Nanobody design against a DUF6966 domain-containing protein

The starting design was a 114-residue nanobody (VHH) against a DUF6966 domain-containing protein from Candidatus Berkiella cookevillensis. All structures and binding effects here, however plausible, were computed rather than measured.

Target sequence: MCKRRKVTQSEEMIKIIKEIMILIEYDYIGKENRYYKYFEIVLERLNKPHDLKKMVKELRGLFGGMGTFNDFLLHKDLVTLLIEENDRLEEQKENLFSLCEEILGSDFK

Starting nanobody: QVQLVESGGGLVQAEGSLRLSCLVSGDVSSYKSAGWYRQAPGKQREFVARISYTGITRYADSVRGRFTISKDNSKKTLYLQMGSLQPEDTAVYYCRLFYGGIYWGQGTQVTVSS

The two are predicted to dock like this:
Amino acid sequence: MCKRRKVTQSEEMIKIIKEIMILIEYDYIGKENRYYKYFEIVLERLNKPHDLKKMVKELRGLFGGMGTFNDFLLHKDLVTLLIEENDRLEEQKENLFSLCEEILGSDFK
Amino acid sequence: QVQLVESGGGLVQAEGSLRLSCLVSGDVSSYKSAGWYRQAPGKQREFVARISYTGITRYADSVRGRFTISKDNSKKTLYLQMGSLQPEDTAVYYCRLFYGGIYWGQGTQVTVSS
Repeated sequence: MCKRRKVTQSEEMIKIIKEIMILIEYDYIGKENRYYKYFEIVLERLNKPHDLKKMVKELRGLFGGMGTFNDFLLHKDLVTLLIEENDRLEEQKENLFSLCEEILGSDFK
Repeated sequence: QVQLVESGGGLVQAEGSLRLSCLVSGDVSSYKSAGWYRQAPGKQREFVARISYTGITRYADSVRGRFTISKDNSKKTLYLQMGSLQPEDTAVYYCRLFYGGIYWGQGTQVTVSS
């Protein structure tokens, strides 16, 4: 008999990161995008024994000022922004930030 | 550092209108999701309206059709046009921005008299 169990913070983070990676695939660079490759590594670490708080400290850089993942946008080509995909991406950025803040509290920002 | 300053609140008669403004200052790009929340005395802060970076809007059911959220990126200003105001809209209204962090303004009081 399967038991219903609560999702852990690591499992929640995996879900959010997978959604972000799916969205990055819409970008015209696709899986060669540096953020796709970065999240691939984070996802691998989350699927092994890990120190979640230590990992979350490393994620601070995603949410810096201009020029970080915070400002990353999806394009159909060199000049054309994707619309709905970027709205979904912004939602997932906020979900990731909020989870990181839940894990580290004031130490995250 | 990002700062948000609300203005435009005040006392208004029922069925009246108000326009709230939220000036965004600091090192922020103009294309982030922003919104309005409100808190009436003794109640939890509740969602009112949100505008995405591409301009897609969402509203709480209680304000749909009466309130309009908009933004002017050149002025770094978020707006809430409130129409057909009722006494139950009385609250402190807060603007909120996600940009590498969650930022709140200090709030502006809206009071709707019967």

Residues are numbered sequentially along each chain, not by an antibody scheme. The nanobody sat against a largely helical surface. In CDR1, K32 rested on target E90. In CDR2, S52, T54 and I56 gathered around target D87, with S52 and T54 hydrogen-bonded to it, while Y53 lay against target L73. In CDR3, R96 formed a salt bridge with target E94, F98 packed against target F63, K93, E94 and F97, and I102 also met F97. The backbone of G100 hydrogen-bonded to target N70 and K109.

Trial 1. When introduced into this binder, K to D at position 32 and G to L at position 100 impaired predicted binding. The variant could not be placed on the target with confidence. Aspartate may have been repelled by target E90, and leucine may have disturbed the CDR3 backbone that reached target N70 and K109, but the effects were not separated.

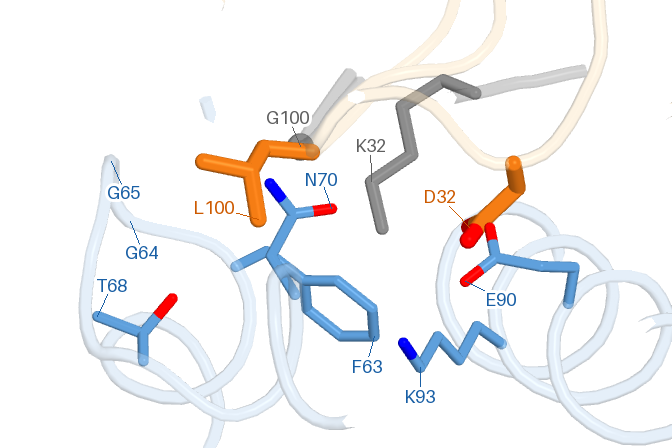
G to L at 100 and K to D at 32, laid onto the earlier pose near target N70, E90 and K93, with old side chains gray, new ones orange and target residues blue. Each close-up shows one of several predicted models, with close polar atoms joined by dashes; the text counts only contacts that most of the models share.

Trial 2. Relative to the running best, F to R at position 98 with G to Y at position 101 made the modelled interaction weaker. No reliable pose emerged. Arginine replaced a ring lying against target F63 and F97 with a positive charge near target K93, plausibly a poor trade. Tyrosine also added bulk where glycine had only grazed target F97.

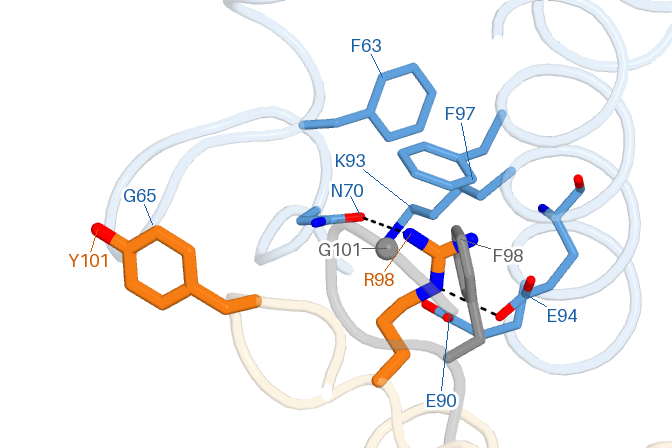
F to R at 98 and G to Y at 101, with target F63, K93, E94 and F97.

Trial 3. The bottom line on S to I at position 52, F to W at position 98 and I to R at position 102 was poorer predicted binding. The binder's placement became uncertain. Isoleucine could not keep the serine's hydrogen bond to target D87, tryptophan enlarged the ring at 98, and arginine put a charge where isoleucine had met target F97. No single mutation could be blamed.

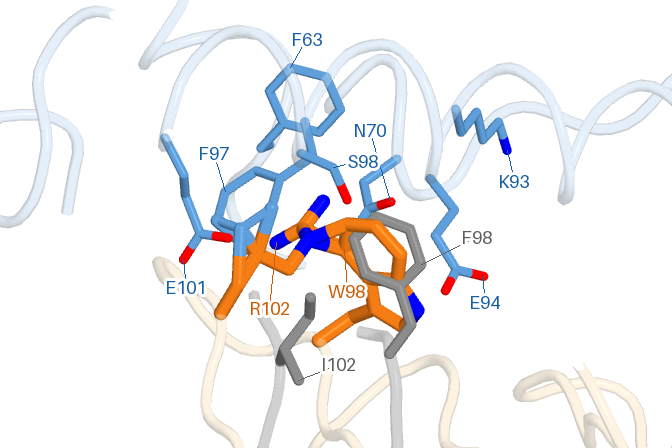
F to W at 98 and I to R at 102, with target F63, E94, F97 and E101.

Trial 4. F to T at position 98, Y to V at position 99 and G to A at position 100 came out behind the running best in the prediction. There was no trustworthy pose to inspect. Threonine was probably too small to cover the patch around target F63 and F97, though losing the tyrosine near target M66, N70 and D71, or the flexible glycine, could also have mattered.

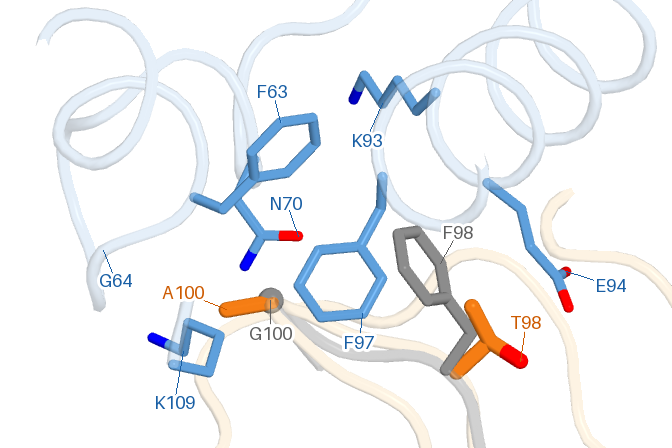
F to T at 98 and G to A at 100, laid onto the earlier pose near target F63, N70, F97 and K109.

Trial 5. Predicted binding strength with G to D at position 55 and Y to S at position 99 seemed lower than for the running best. The variant found no convincing fit. G55 had made no steady contact and Y99 had only brushed target M66, N70 and D71, so the contacts explained little. The aspartate may have strained CDR2 or been repelled by the nearby acidic surface.

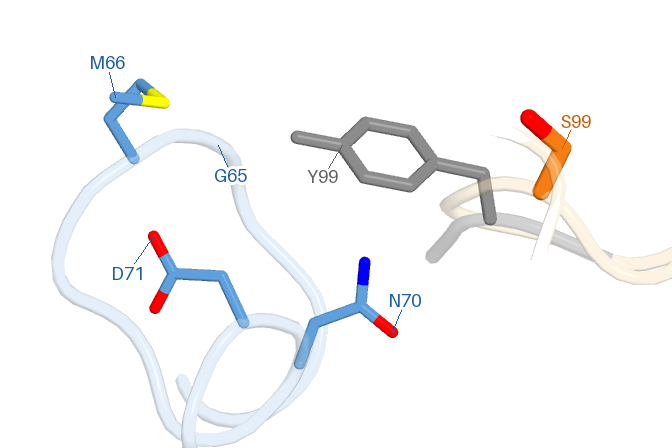
Y to S at 99, with target G65, M66, N70 and D71.

Trial 6. Together, T to S at position 54, I to N at position 56 and F to W at position 98 improved predicted binding. S54 gave up threonine's packing on target I83 and D87 but hydrogen-bonded to D87 through both side chain and backbone. N56 replaced a greasy contact with hydrogen bonds to target E84 and D87. W98 kept phenylalanine's packing partners and added a hydrogen bond to target E90, which the indole NH made possible. All three offered donors to acidic residues, a likely reason for the shared gain, and all were carried forward. Tryptophan's presence here suggested that the other mutations had been the trouble in trial 3.

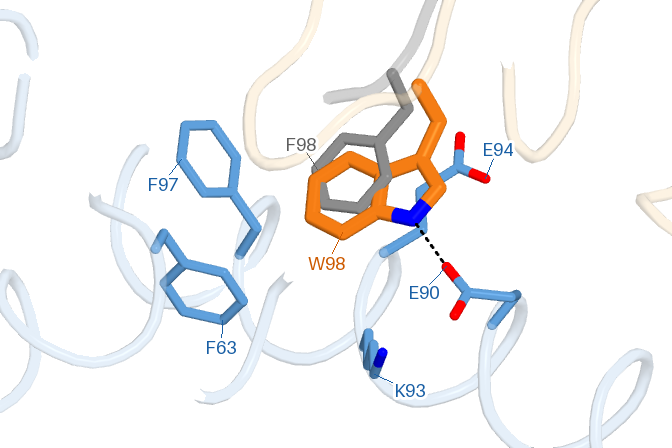
F to W at 98, with target F63, E90, K93, E94 and F97.

Trial 7. R to K at position 50 with Y to M at position 99 made the modelled interaction stronger than that of the running best. R50 had scarcely reached target E94, whereas K50 formed a salt bridge with it. M99, like the tyrosine, only skimmed target N70, and the backbone of binder G100 lost its hydrogen bond to that residue. The new charge pair was the likelier benefit, though it was not isolated. Both mutations were kept.

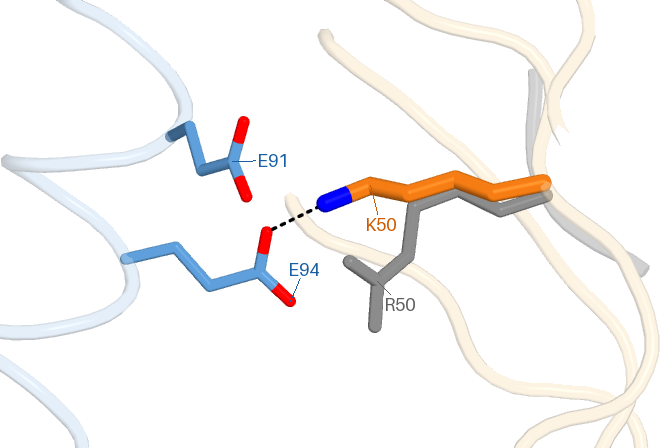
R to K at 50, with target E91 and E94.

Trial 8. For S to N at position 33, the bottom line was much poorer predicted binding. Serine had lightly touched target E94. Asparagine also reached target E90 and E91 but bonded to none of them, and binder I102 lost its packing on E94. The larger side chain may have crowded the middle of the interface.

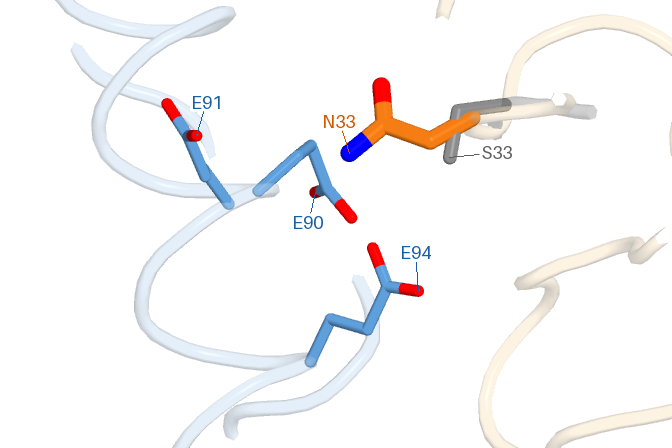
S to N at 33, with target E90, E91 and E94.

Trial 9. Tested alone, G to L at position 100 came out far behind the running best in the prediction. Glycine had sat just within reach of target F63, N70 and F97, and with leucine no dependable pose remained. The loop probably lacked room for the side chain or needed a backbone shape that favored glycine, which may also have contributed in trials 1 and 4.

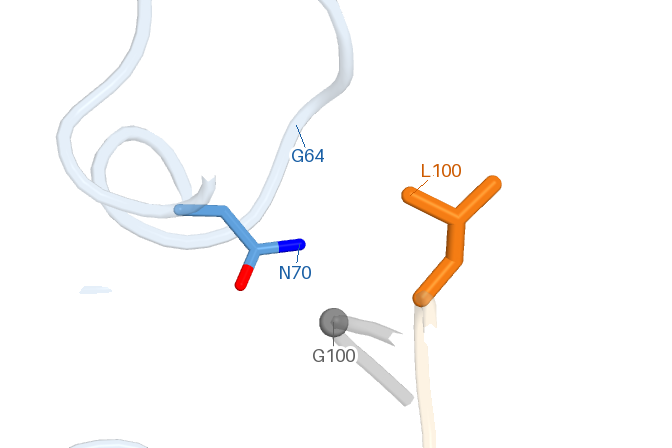
G to L at 100, with target G64 and N70.

Trial 10. Predicted binding strength for R to K at position 96 seemed higher than for the running best. Both residues formed a salt bridge with target E94, so the contacts did not explain the gain. The slimmer lysine may have fitted more easily around a glutamate shared with binder K50. This variant became the running best.

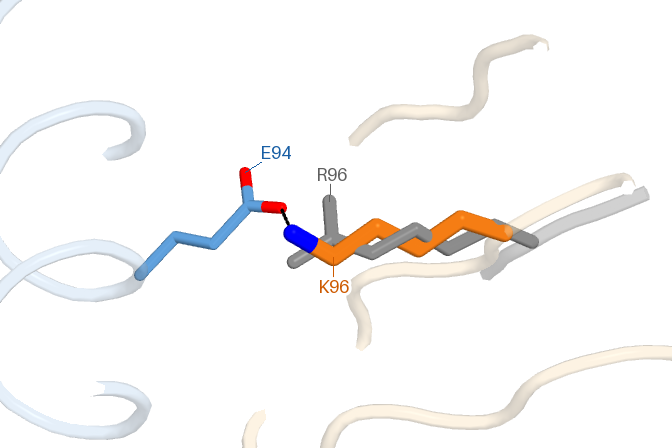
R to K at 96, with target E94.

Trial 11. When introduced into this binder, R to H at position 58 had essentially no effect on predicted binding. Arginine's salt bridge with target E91 disappeared, and histidine made no steady contact. Binder K50 switched from target E94 to E91, perhaps compensating while K96 still served E94. The running best kept R58.

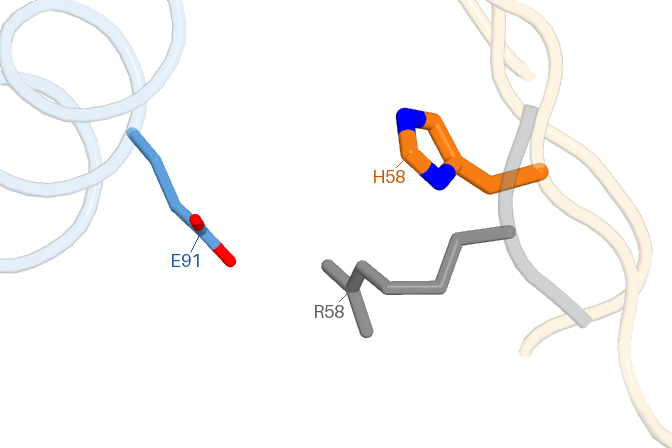
R to H at 58, with target E91.

Trial 12. Relative to the running best, Y to W at position 31 with Y to S at position 53 left the modelled interaction neither clearly stronger nor weaker. Neither residue at 31 held a contact, and serine at 53 lost only a faint touch on target D87. Binder S52 lost its packing on D87 and S54 its backbone hydrogen bond, while N56 regained a bond to target E84 that had lapsed since trial 6. These shifts may have balanced. Neither mutation was kept.

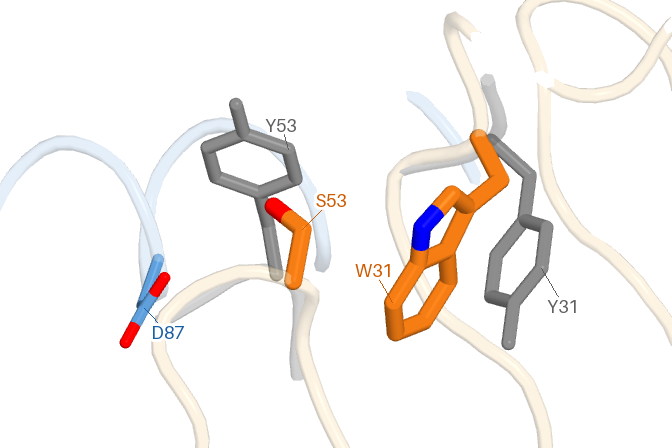
Y to S at 53 and Y to W at 31, with target D87.

Trial 13. The bottom line on V to T at position 28 and A to M at position 34 was poorer predicted binding. Neither CDR1 position had a steady target contact before or after. Binder S54 lost its backbone hydrogen bond to target D87, but that had also happened without penalty in trial 12. An indirect effect on loop shape was possible.

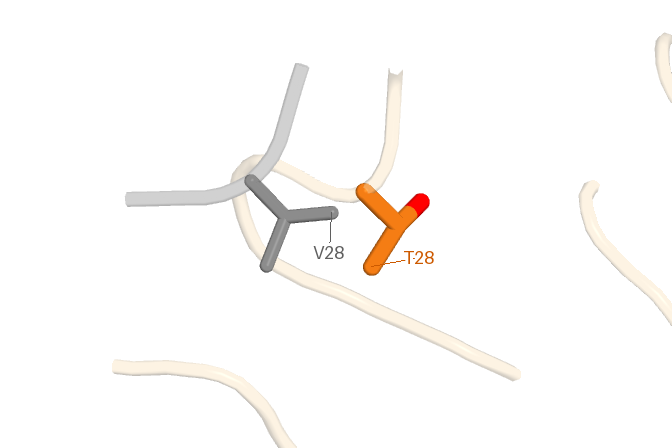
V to T at 28, with no target residue close enough to be drawn.

Trial 14. Y to S at position 53, S to T at position 54 and W to F at position 98 came out far behind the running best in the prediction. No credible pose was found. Phenylalanine could not supply tryptophan's hydrogen bonding to the side chain and backbone of target E90, and threonine may have upset the grip on target D87. Since serine at 53 had been tolerated in trial 12, the two reversions were the likelier cause, individually or together.

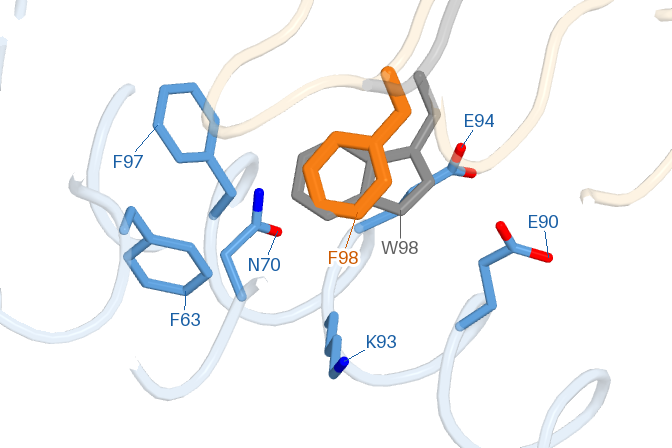
W to F at 98, with target F63, E90, K93, E94 and F97.

Trial 15. Predicted binding strength with S to N at position 30 and A to M at position 34 seemed about level with the running best. Neither position engaged the target in either form. Binder S54 lost its backbone bond to target D87 and I102 its packing on target E94, at no evident cost. Methionine at 34 thus looked tolerable, pointing tentatively to position 28 in trial 13. The running best stayed unchanged.

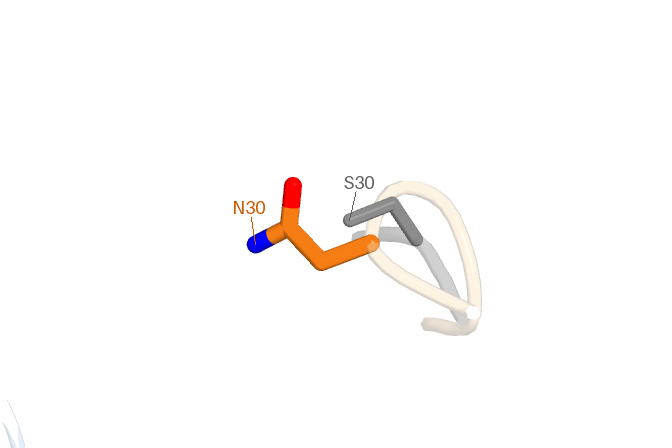
S to N at 30, with no target residue close enough to be drawn.

Trial 16. When introduced into this binder, S to R at position 54 impaired predicted binding. Arginine packed against target I83 and formed a salt bridge with D87, but serine's hydrogen bonds to D87 went, along with the bond and packing from binder S52. One long charged side chain apparently could not replace a close network of small polar ones.

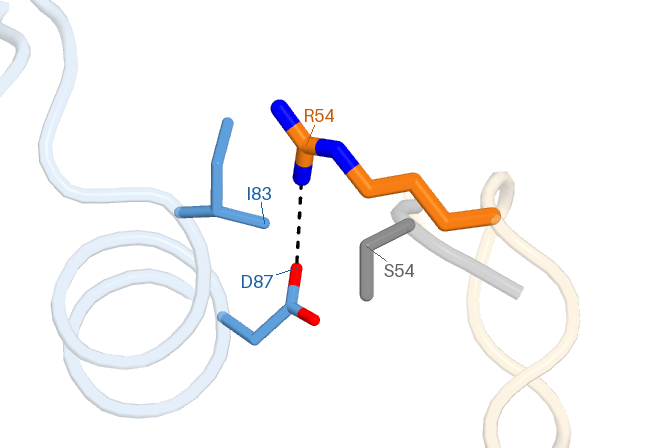
S to R at 54, with target I83 and D87.

The overall best was the design from trial 10, carrying K50, S54, N56, K96, W98 and M99. It was predicted to bind far better than the start, and its modelled interface was moderately confident.

Final nanobody: QVQLVESGGGLVQAEGSLRLSCLVSGDVSSYKSAGWYRQAPGKQREFVAKISYSGNTRYADSVRGRFTISKDNSKKTLYLQMGSLQPEDTAVYYCKLWMGGIYWGQGTQVTVSS

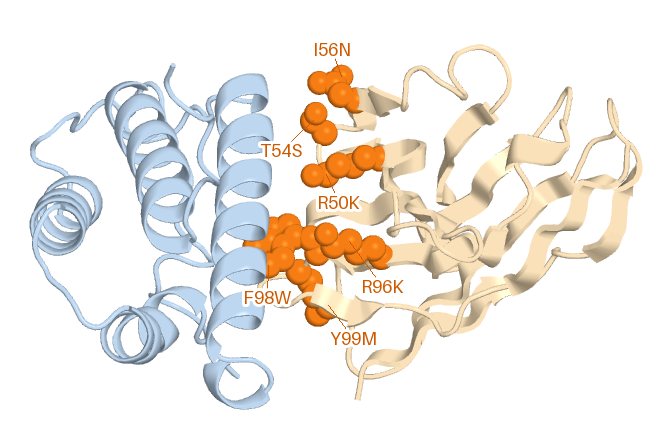
The whole final complex, with the target pale blue, the binder pale orange and side chains that differ from the start as orange spheres.

The predictions favored a binder that met this target's acidic helix with hydrogen-bond donors and positive charges, and covered the adjoining aromatic patch. Target D87 was best served by small polar residues, binder S52, S54 and N56. Target E94 paired with lysines at binder 50 and 96, while target E91 took a salt bridge from R58 that appeared dispensable. Binder K32 paired with target E90 and hydrogen-bonded to N70, despite lying near the like charge of K93. Tryptophan at binder 98 packed against target F63, K93, E94 and F97 while bonding to E90, and hydrophobic I102 extended the packing across E94, F97 and S98.

The clearest things to avoid, each predicted to weaken binding alone, were leucine in place of binder G100, asparagine in place of S33 and arginine in place of S54. Combined mutations also argued, less firmly, against a non-aromatic residue at 98 or an acid at 32 or 55. Changes at 30, 31 and 53 brought no predicted gain.